The target was a gliding motility protein from Desulfobacterales, or possibly one domain of it.

Target sequence: MAPEYDDVTFTEYTLGPEQLERIEDILSVDLVRSGVHSVLLIDMAGNIIAKGDNGQCEHDVYSLAALASANFAAVDTMAKIVGEDEFSLLFHKGETESIHFSKVQSEFLLISIFGKEVSLGLLRLKVAEAIEKIKDVWKQ

Starting minibinder sequence: SSKIAAILAGLSPSDRQNLSDVLIVFIEERSEDPDLSYEEAKELLENNKAEFMDFVKEFEIFRRFMEKNGLTPDELFELLLAFLKMMIEANQ

Computed backbone of the complex, before any changes:
């Protein structure tokens, strides 16, 4: 049945099992090894496409993915109401952990959970780097 | 130069953010002064140019930026100095 099949369709890019493994490697090497506690690549419906973590966090990533997709949709709507195409920074600062959101193309979100040991500026550079590498995987 | 000015005028929002972030991260690691002038920040970068450009080169996004815009490393450094000036003047 699996009608399809393993590909996630958007634009002209497709994702097979090999591409998903490469994306998870990017998340692990570029983000988790740089100090990010947990990272999720999700679609706009809240399905987890790829993930990584430092092995020491016990976040409920499934609840987080669902809430993050809903939160992003709400925030995206608010941006349009105030006359913006989108907000340039989507970030929630906590006492010990913070959450950063970045769009990947128009169809996915990259969610990074990190602590005080990683500055927001360095995180944004690492995320931008990871997104470009993910885009390259999709063009395969 | 006119090449650098043209590139700066056409920066995408993401390129602008990346240039800003790499400057801020490097400078903040080396200065505790929140109110550095352009001249002070420029001198800090010039005195640490090799280390700064090594840091920039850690990120493939800047190598792609150089390739897209036909920039040498020296030209990227000059572009970053020009962008730094714009950043600081925008915050005045």
């Amino acid at each position: 049945m699996a009608p399809e099949y393993d590909d996630v369709t958007f634009t002209e890019y497709t994702l097979g099992p090999e591409q998903l493994e490469r994306i998870e490697d990017i998340l692990s090497v570029d983000l988790v090894r740089s100090g990010v506690h947990s990272v999720l690549l999700i679609d706009m419906a809240g399905n987890i496409i790829a993930k990584g973590d430092n092995g020491q966090c016990e976040h409920d990533v499934y609840s987080l993915a669902a809430l993050a997709s809903a939160n992003f949709a709400a925030v995206d709507t608010m941006a349009k109401i105030v006359g913006e195409d989108e907000f340039s920074l989507l970030f929630h600062k906590g006492e010990t952990e913070s959450i950063h959101f970045s769009k990947v193309q128009s169809e996915f979100l990259l969610i990074s959970i990190f602590g005080k040991e990683v500055s927001l500026g360095l995180l944004r550079l690492k995320v931008a780097e990871a997104i470009e590498k993910i885009k390259d995987v999709w063009k395969q | 130069s006119s090449k650098i000015a043209a590139i700066l005028a056409g920066l995408s929002p993401s390129d602008r953010q990346n240039l800003s972030d790499v400057l801020i991260v490097f400078i903040e690691e080396r200065s505790e002064d929140p109110d550095l002038s352009y001249e002070e920040a420029k001198e800090l970068l010039e005195n640490n140019k090799a280390e700064f450009m090594d840091f920039v080169k850690e990120f493939e996004i800047f190598r792609r930026f150089m390739e897209k815009n036909g920039l040498t490393p020296d030209e990227l450094f000059e572009l970053l100095l020009a962008f730094l000036k714009m950043m600081i003047e925008a915050n005045q």

All structures and effects of sequence changes described here were computed rather than measured.

## Variant 1

V22I/V25I/E58Y/E60R was predicted to weaken binding sharply relative to the starting design. In the binder's second helix, Val22 had rested against the target's Leu125 and Val25 against Gly121. Binder Glu58 had grazed the target's Glu129, and Glu60 had made a backbone hydrogen bond to it. The variant could not be placed reliably on the target, so the responsible substitution remained unknown.

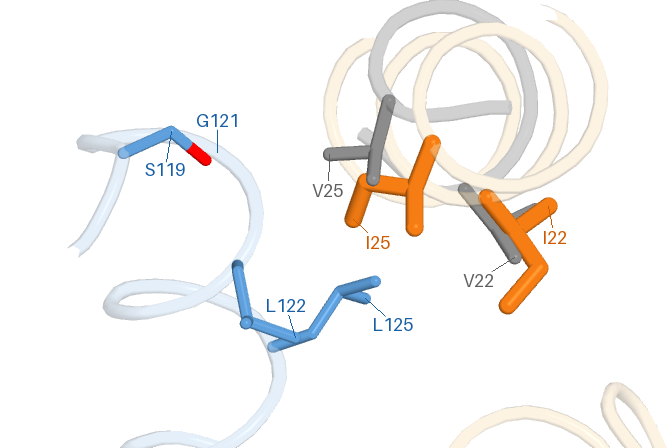
V25I and V22I near the target's Gly121, Leu122 and Leu125, with old side chains in gray, new ones in orange and target residues in blue. Only one of the repeated predictions is pictured each time, with dashes for its possible hydrogen bonds; some don't hold up in repeat predictions, and the text doesn't count them.

## Variant 2

V25M alone underperformed the starting design in silico. Binder Val25 had sat against the target's Gly121, and with methionine the binding position became uncertain. Glycine has no side chain and lets a partner approach the backbone closely, so the longer methionine may have lacked room.

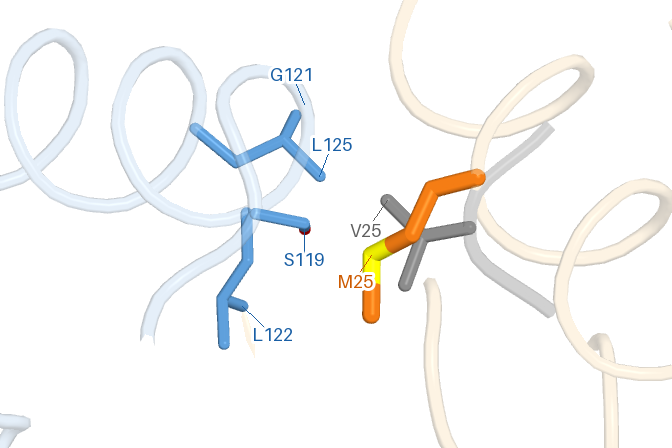
V25M beside the target's Gly121, Leu122 and Leu125.

## Variant 3

The calculation strongly disfavored N18M/D21S/F59I, which produced no dependable complex. Binder Asn18 had only skimmed the target, but Asp21 had formed a salt bridge with the target's Arg124 and touched Leu125. Phe59, in a binder loop, had lain against the target's Leu125 and Lys126. Removing both a charge and an aromatic ring could have been costly, though their effects were not separated.

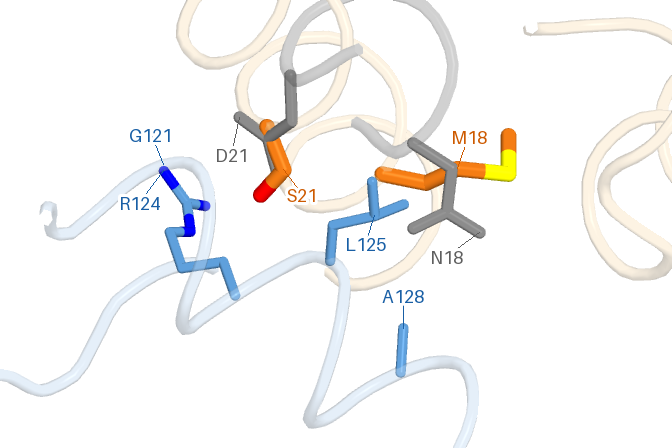
D21S and N18M with the target's Arg124, Leu125 and Ala128.

## Variant 4

V22A/E58K/E60P was expected to reduce affinity greatly. No convincing bound arrangement emerged. Alanine offered less surface than binder Val22 for covering the target's Leu125. Proline, which lacks an amide hydrogen and restricts the chain, might also have disturbed the backbone hydrogen bond from position 60 to the target's Glu129.

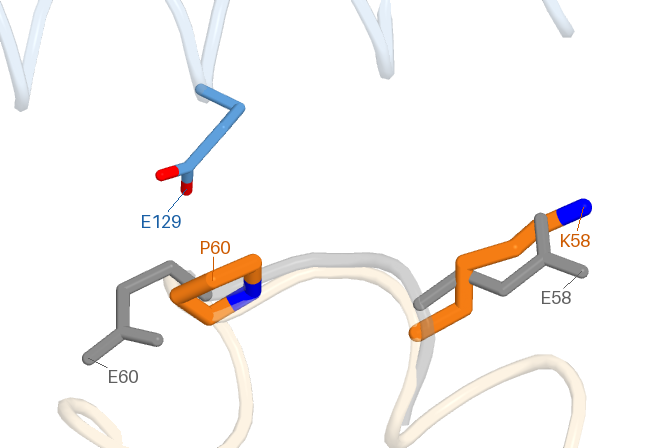
E60P and E58K next to the target's Glu129.

## Variant 5

V22Y/F59W/F62W was predicted to impair binding. The binder's Trp59 retained the old contacts and also reached the target's Glu129, but Tyr22 and Trp62 only brushed Leu125, where their predecessors had packed. Binder Ile61 lost its contact with the target's Glu132, and Glu60 came near the similarly charged Asp136. Despite a few gains elsewhere, the bigger rings apparently fitted less well around the target's leucine.

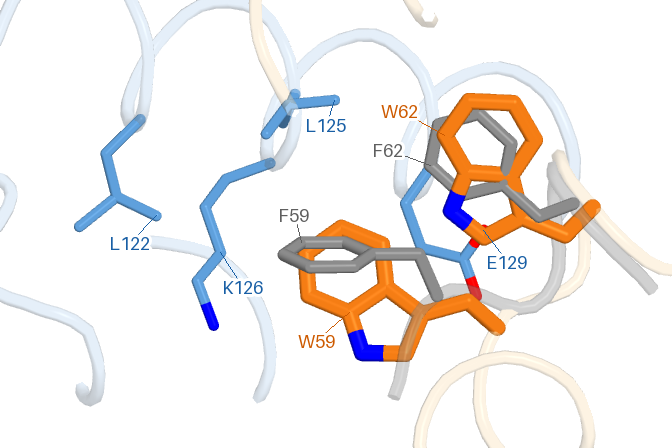
F59W and F62W around the target's Leu125, Lys126 and Glu129.

## Variant 6

V22L/F62L/R64K also underperformed in silico. Binder Leu22 hardly met the target's Leu125, and Leu62 lost the hold that phenylalanine had on it. In the binder's fourth helix, Arg64 had formed salt bridges with the target's Glu132 and Asp136, whereas lysine kept only the latter. Arginine's broad guanidinium group is better shaped to span two acids. Binder Glu60 also lay near the target's Glu129 and Asp136, a potential source of repulsion.

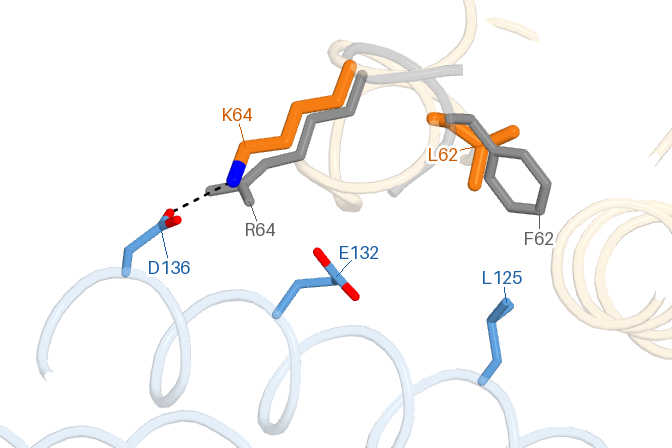
R64K and F62L facing the target's Leu125, Glu132 and Asp136.

## Variant 7

Q17N/V22F/F55N/I61H was heavily disfavored by the calculation. Binder Gln17 had hydrogen-bonded to the target's Arg124, while Ile61 had packed against Ala128 and Glu132 and made a backbone hydrogen bond to Glu129. A shorter amide and a polar ring might have served these roles poorly. However, the variant's placement was uncertain, and the substitutions at 22 and 55 could have mattered as much.

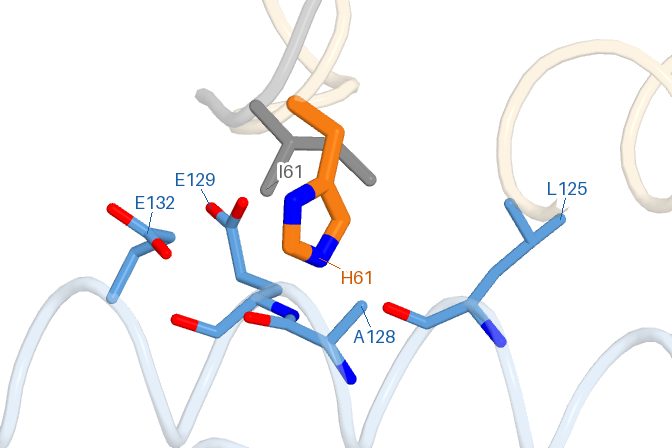
I61H near the target's Ala128, Glu129 and Glu132, with the variant overlaid on the earlier design's pose.

## Variant 8

F55W was predicted to strengthen binding. Phe55, in the binder's third helix, had only just reached the target's Leu122 and Leu125. Tryptophan packed against Leu125, and binder Phe59 gained a contact with the target's Glu129. The larger ring probably filled space that phenylalanine had left open. This variant became the best design so far.

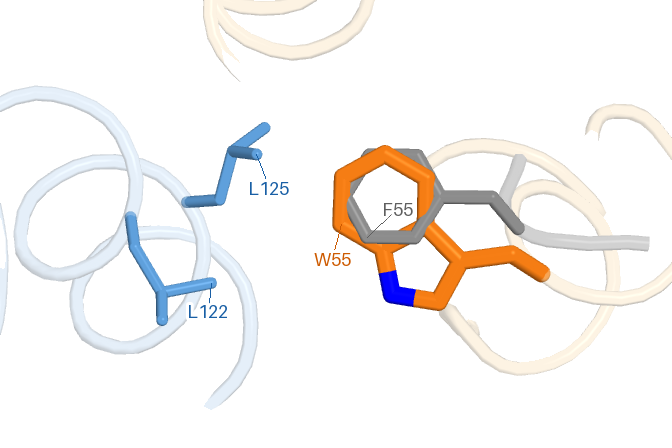
F55W beside the target's Leu122 and Leu125.

## Variant 9

E43Q left predicted binding essentially unchanged from the best design so far. Neither glutamate nor glutamine at this position in the binder's third helix made lasting contact with the target, consistent with the charge mattering little. The substitution was not kept.

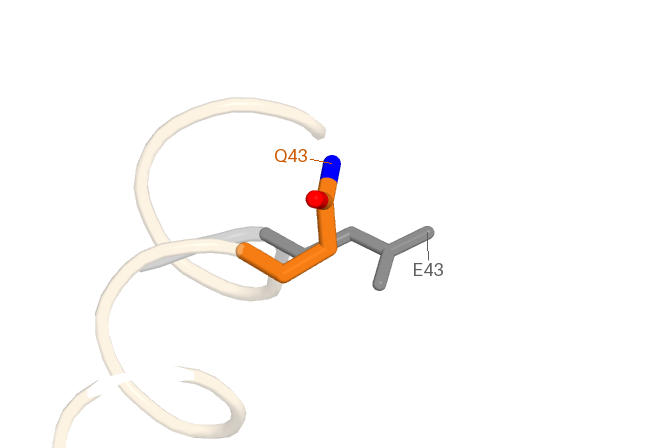
E43Q, with no target residue close enough to be drawn.

## Variant 10

D35N/E60I/N69Y outperformed the best design so far in silico. Binder Ile60 preserved the backbone hydrogen bond to the target's Glu129 and added packing against Glu129, Glu132 and Lys133. Charged side chains have nonpolar stems on which an isoleucine can rest, and the substitution also removed a negative charge beside an acidic patch.

Binder positions 35 and 69 stayed clear of the target. E60I was therefore the likeliest contributor, although it was not tested alone. All three substitutions were carried forward.

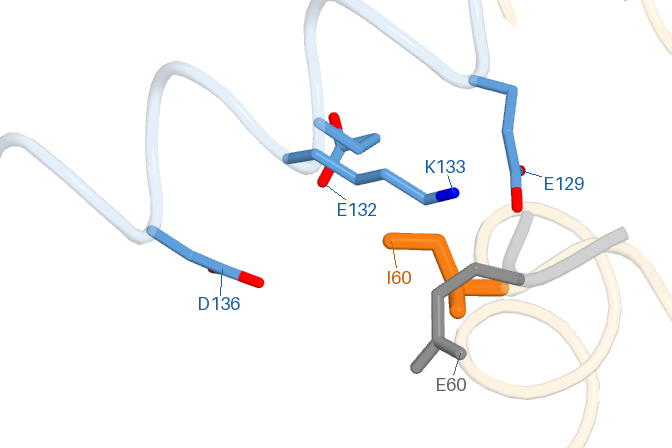
E60I among the target's Glu129, Glu132, Lys133 and Asp136.

## Variant 11

For D21E/F59H/I60R, the calculation predicted much weaker binding and gave no reliable complex. Binder Asp21 had paired with the target's Arg124, Phe59 had covered Leu125 and Glu129, and Ile60 had supplied the newly gained packing. Arginine might seem a natural partner for the nearby acids, but both variants containing Arg60 fared badly, each with other substitutions that clouded the cause.

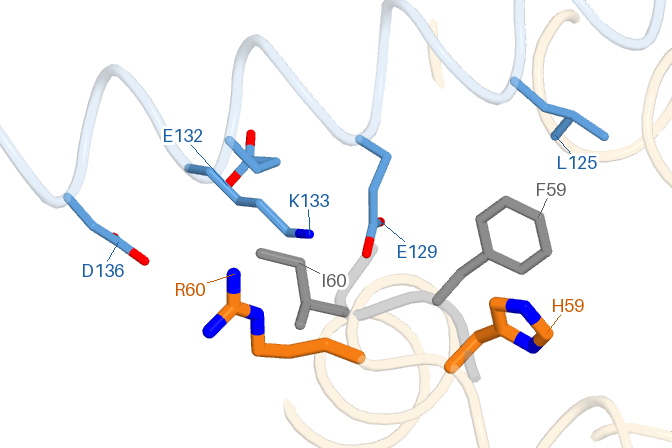
I60R and F59H near the target's Leu125, Glu129 and Glu132, with the variant overlaid on the earlier design's pose.

## Variant 12

A large drop in affinity was expected for Q17M/D21K/V22A/R64P, whose position on the target was unresolved. Methionine could not reproduce binder Gln17's hydrogen bond to the target's Arg124, and lysine replaced that arginine's acidic partner with a like charge. Alanine trimmed a contact with the target's Leu125, while proline removed Arg64's charge and risked bending the binder's helix. Any of these could have contributed.

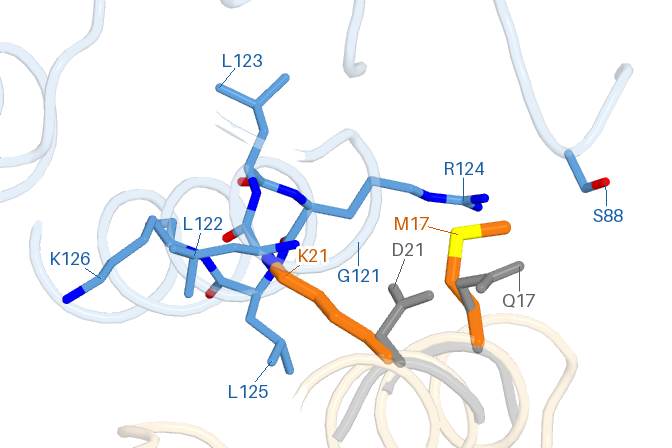
D21K and Q17M near the target's Arg124 and Leu125, with the variant overlaid on the earlier design's pose.

## Variant 13

D21E/V25A/E58D underperformed the best design so far by a wide margin in silico. Binder Glu21 kept the salt bridge to the target's Arg124, but packed against Gly121 instead of Arg124 and Leu125. Binder Val25 had by then been touching the target's Gly121 and Leu122, and alanine reached only Leu122. Position 58 remained marginal. Lost packing was a plausible cause, and keeping the charge pair was not enough.

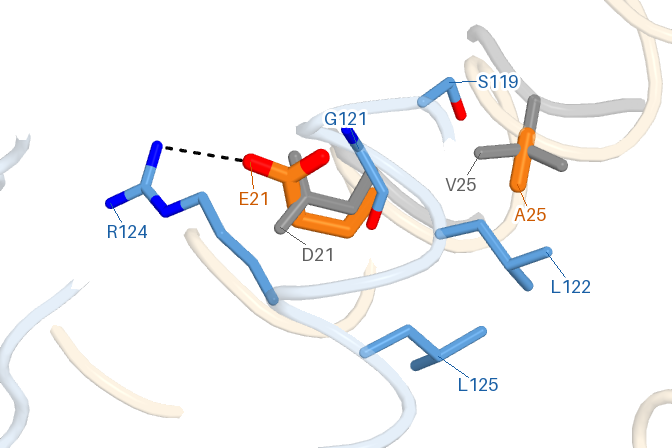
D21E and V25A with the target's Gly121, Leu122, Arg124 and Leu125.

## Variant 14

W55Q/I61L/R64Q was predicted to impair binding severely, leaving no trustworthy bound structure. The variant gave up the binder tryptophan that had packed on the target's Leu125 and the positive charge that had paired with Glu132 and Asp136. It also reshaped the side chain facing the target's Ala128. Since Trp55 had helped on its own, its removal probably accounted for part of the loss.

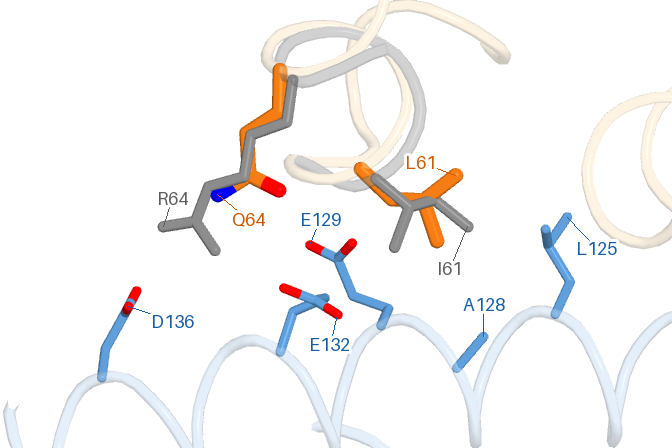
I61L and R64Q opposite the target's Ala128, Glu132 and Asp136.

## Variant 15

A6K/L23N/N47D/K57L was favored by the calculation over the best design so far. None of these positions, spread over the binder's first three helices, touched the target steadily before or after, so the contacts did not explain the gain. An indirect effect on the binder's fold was possible. All four substitutions were carried forward.

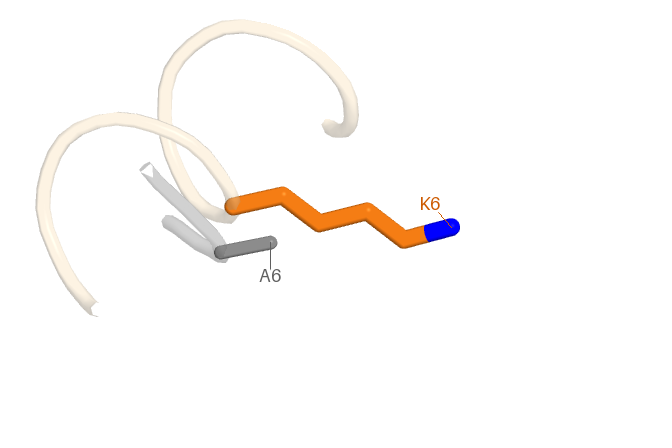
A6K, with no target residue near enough to be shown.

## Variant 16

F59R/I61Y/F62M was expected to reduce affinity substantially. Binder Phe59 and Phe62 had both packed against the target's Leu125, and Ile61 had fitted against Ala128 and Glu132. Exchanging two rings for flexible chains while enlarging their neighbor may have disrupted this cluster, but the modelled complex was too uncertain to show how.

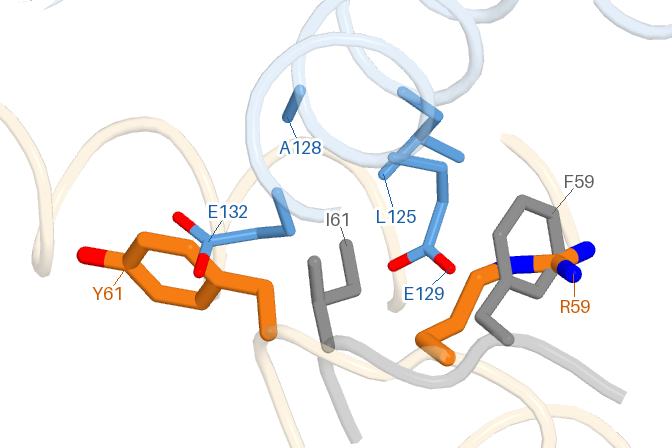
I61Y and F59R near the target's Leu125, Ala128, Glu129 and Glu132.

## Variant 17

The calculation strongly disfavored Q17E/D21E/I60P and found no settled binding position. Two binder glutamates might have attracted the target's Arg124, but they replaced Gln17 and Asp21, which already packed against it. Proline also displaced binder Ile60, putting its packing and its backbone hydrogen bond to the target's Glu129 at risk. The effect of the extra charge could not be judged separately.

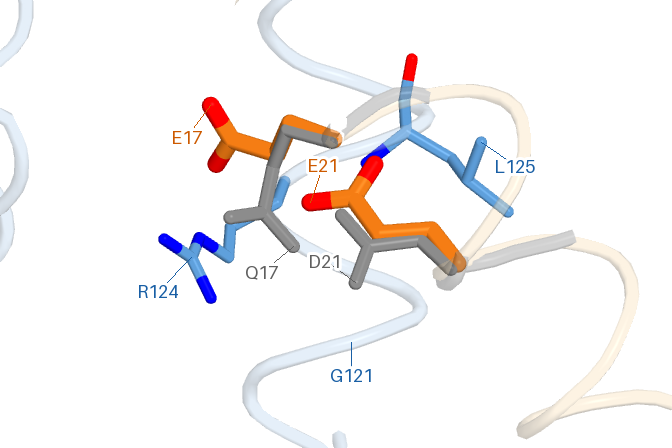
D21E and Q17E near the target's Arg124 and Leu125, with the variant overlaid on the earlier design's pose.

## Variant 18

N18T/V22I/I61R/F62Y was predicted to weaken binding markedly. Binder Ile22 and Tyr62 still met the target's Leu125, and Arg61 still lay against Ala128 and Glu132, but the backbone hydrogen bond from position 61 to Glu129 disappeared. Along the binder's second helix, Thr18 lost a faint contact, Gln17 stopped packing on the target's Arg124, and Asp21 stopped packing on both Arg124 and Leu125. That helix appeared to have become less well seated.

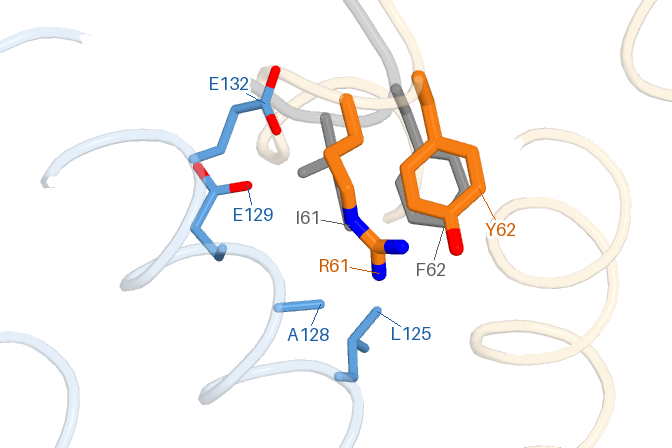
I61R and F62Y against the target's Leu125, Ala128, Glu129 and Glu132.

## Variant 19

V22W alone greatly underperformed the best design so far in silico. Tryptophan merely grazed the target's Leu125, where valine had packed. Binder Trp55 also lost its packing on Leu125, and Arg64 its packing on the target's Glu132. The bulky ring probably shifted the surrounding interface: the same amino acid that helped at position 55 seemed not to fit at 22.

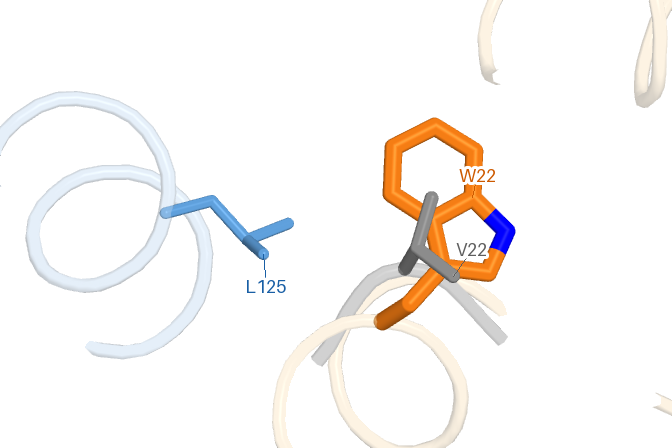
V22W next to the target's Leu125.

## The final design

The best design overall was variant 15, which carried A6K/L23N/D35N/N47D/F55W/K57L/E60I/N69Y. It was predicted to bind far more strongly than the starting design, and its interface was modelled with confidence.

Final sequence: SSKIAKILAGLSPSDRQNLSDVNIVFIEERSEDPNLSYEEAKELLEDNKAEFMDWVLEFIIFRRFMEKYGLTPDELFELLLAFLKMMIEANQ

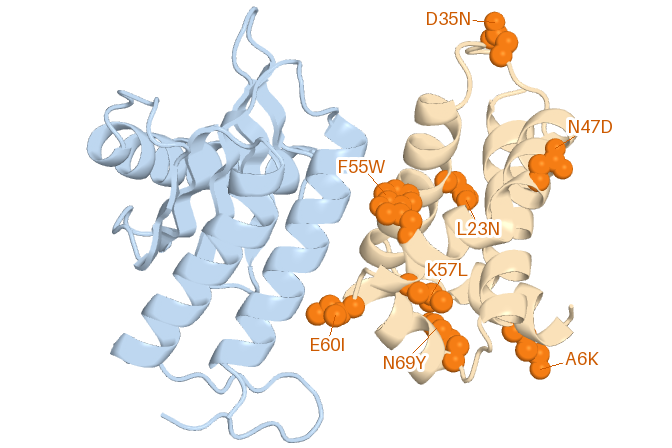
The whole final complex, with the target in pale blue, the binder in pale orange and side chains that differ from the start as orange spheres.

## What the target wants from a binder

The predictions favored a close-fitting nonpolar surround for the target's Leu125, supplied by binder Val22, Val25, Trp55, Phe59 and Phe62. Size mattered by position. Tryptophan improved predicted binding at 55 but impaired it at 22, and methionine impaired it at 25. No variant replacing either valine or either phenylalanine did better.

On one side, the favored designs met the target's Arg124 with binder Gln17 and Asp21. Gln17 supplied a hydrogen bond, while Asp21 ended with packing but without its earlier salt bridge, suggesting that fit mattered there as well as charge. On the other side, they used branched nonpolar residues, Ile60 and Ile61, to cover the target's Ala128, Glu129, Glu132 and Lys133, each with a backbone hydrogen bond to Glu129. Binder Arg64 then paired with the target's Glu132 and Asp136.

The calculations argued against extra bulk at binder positions 22 and 25. More tentatively, because these substitutions came in groups, they also disfavored proline at 60 or 64, charged side chains at 59 to 61, and the loss of Asp21 or Arg64.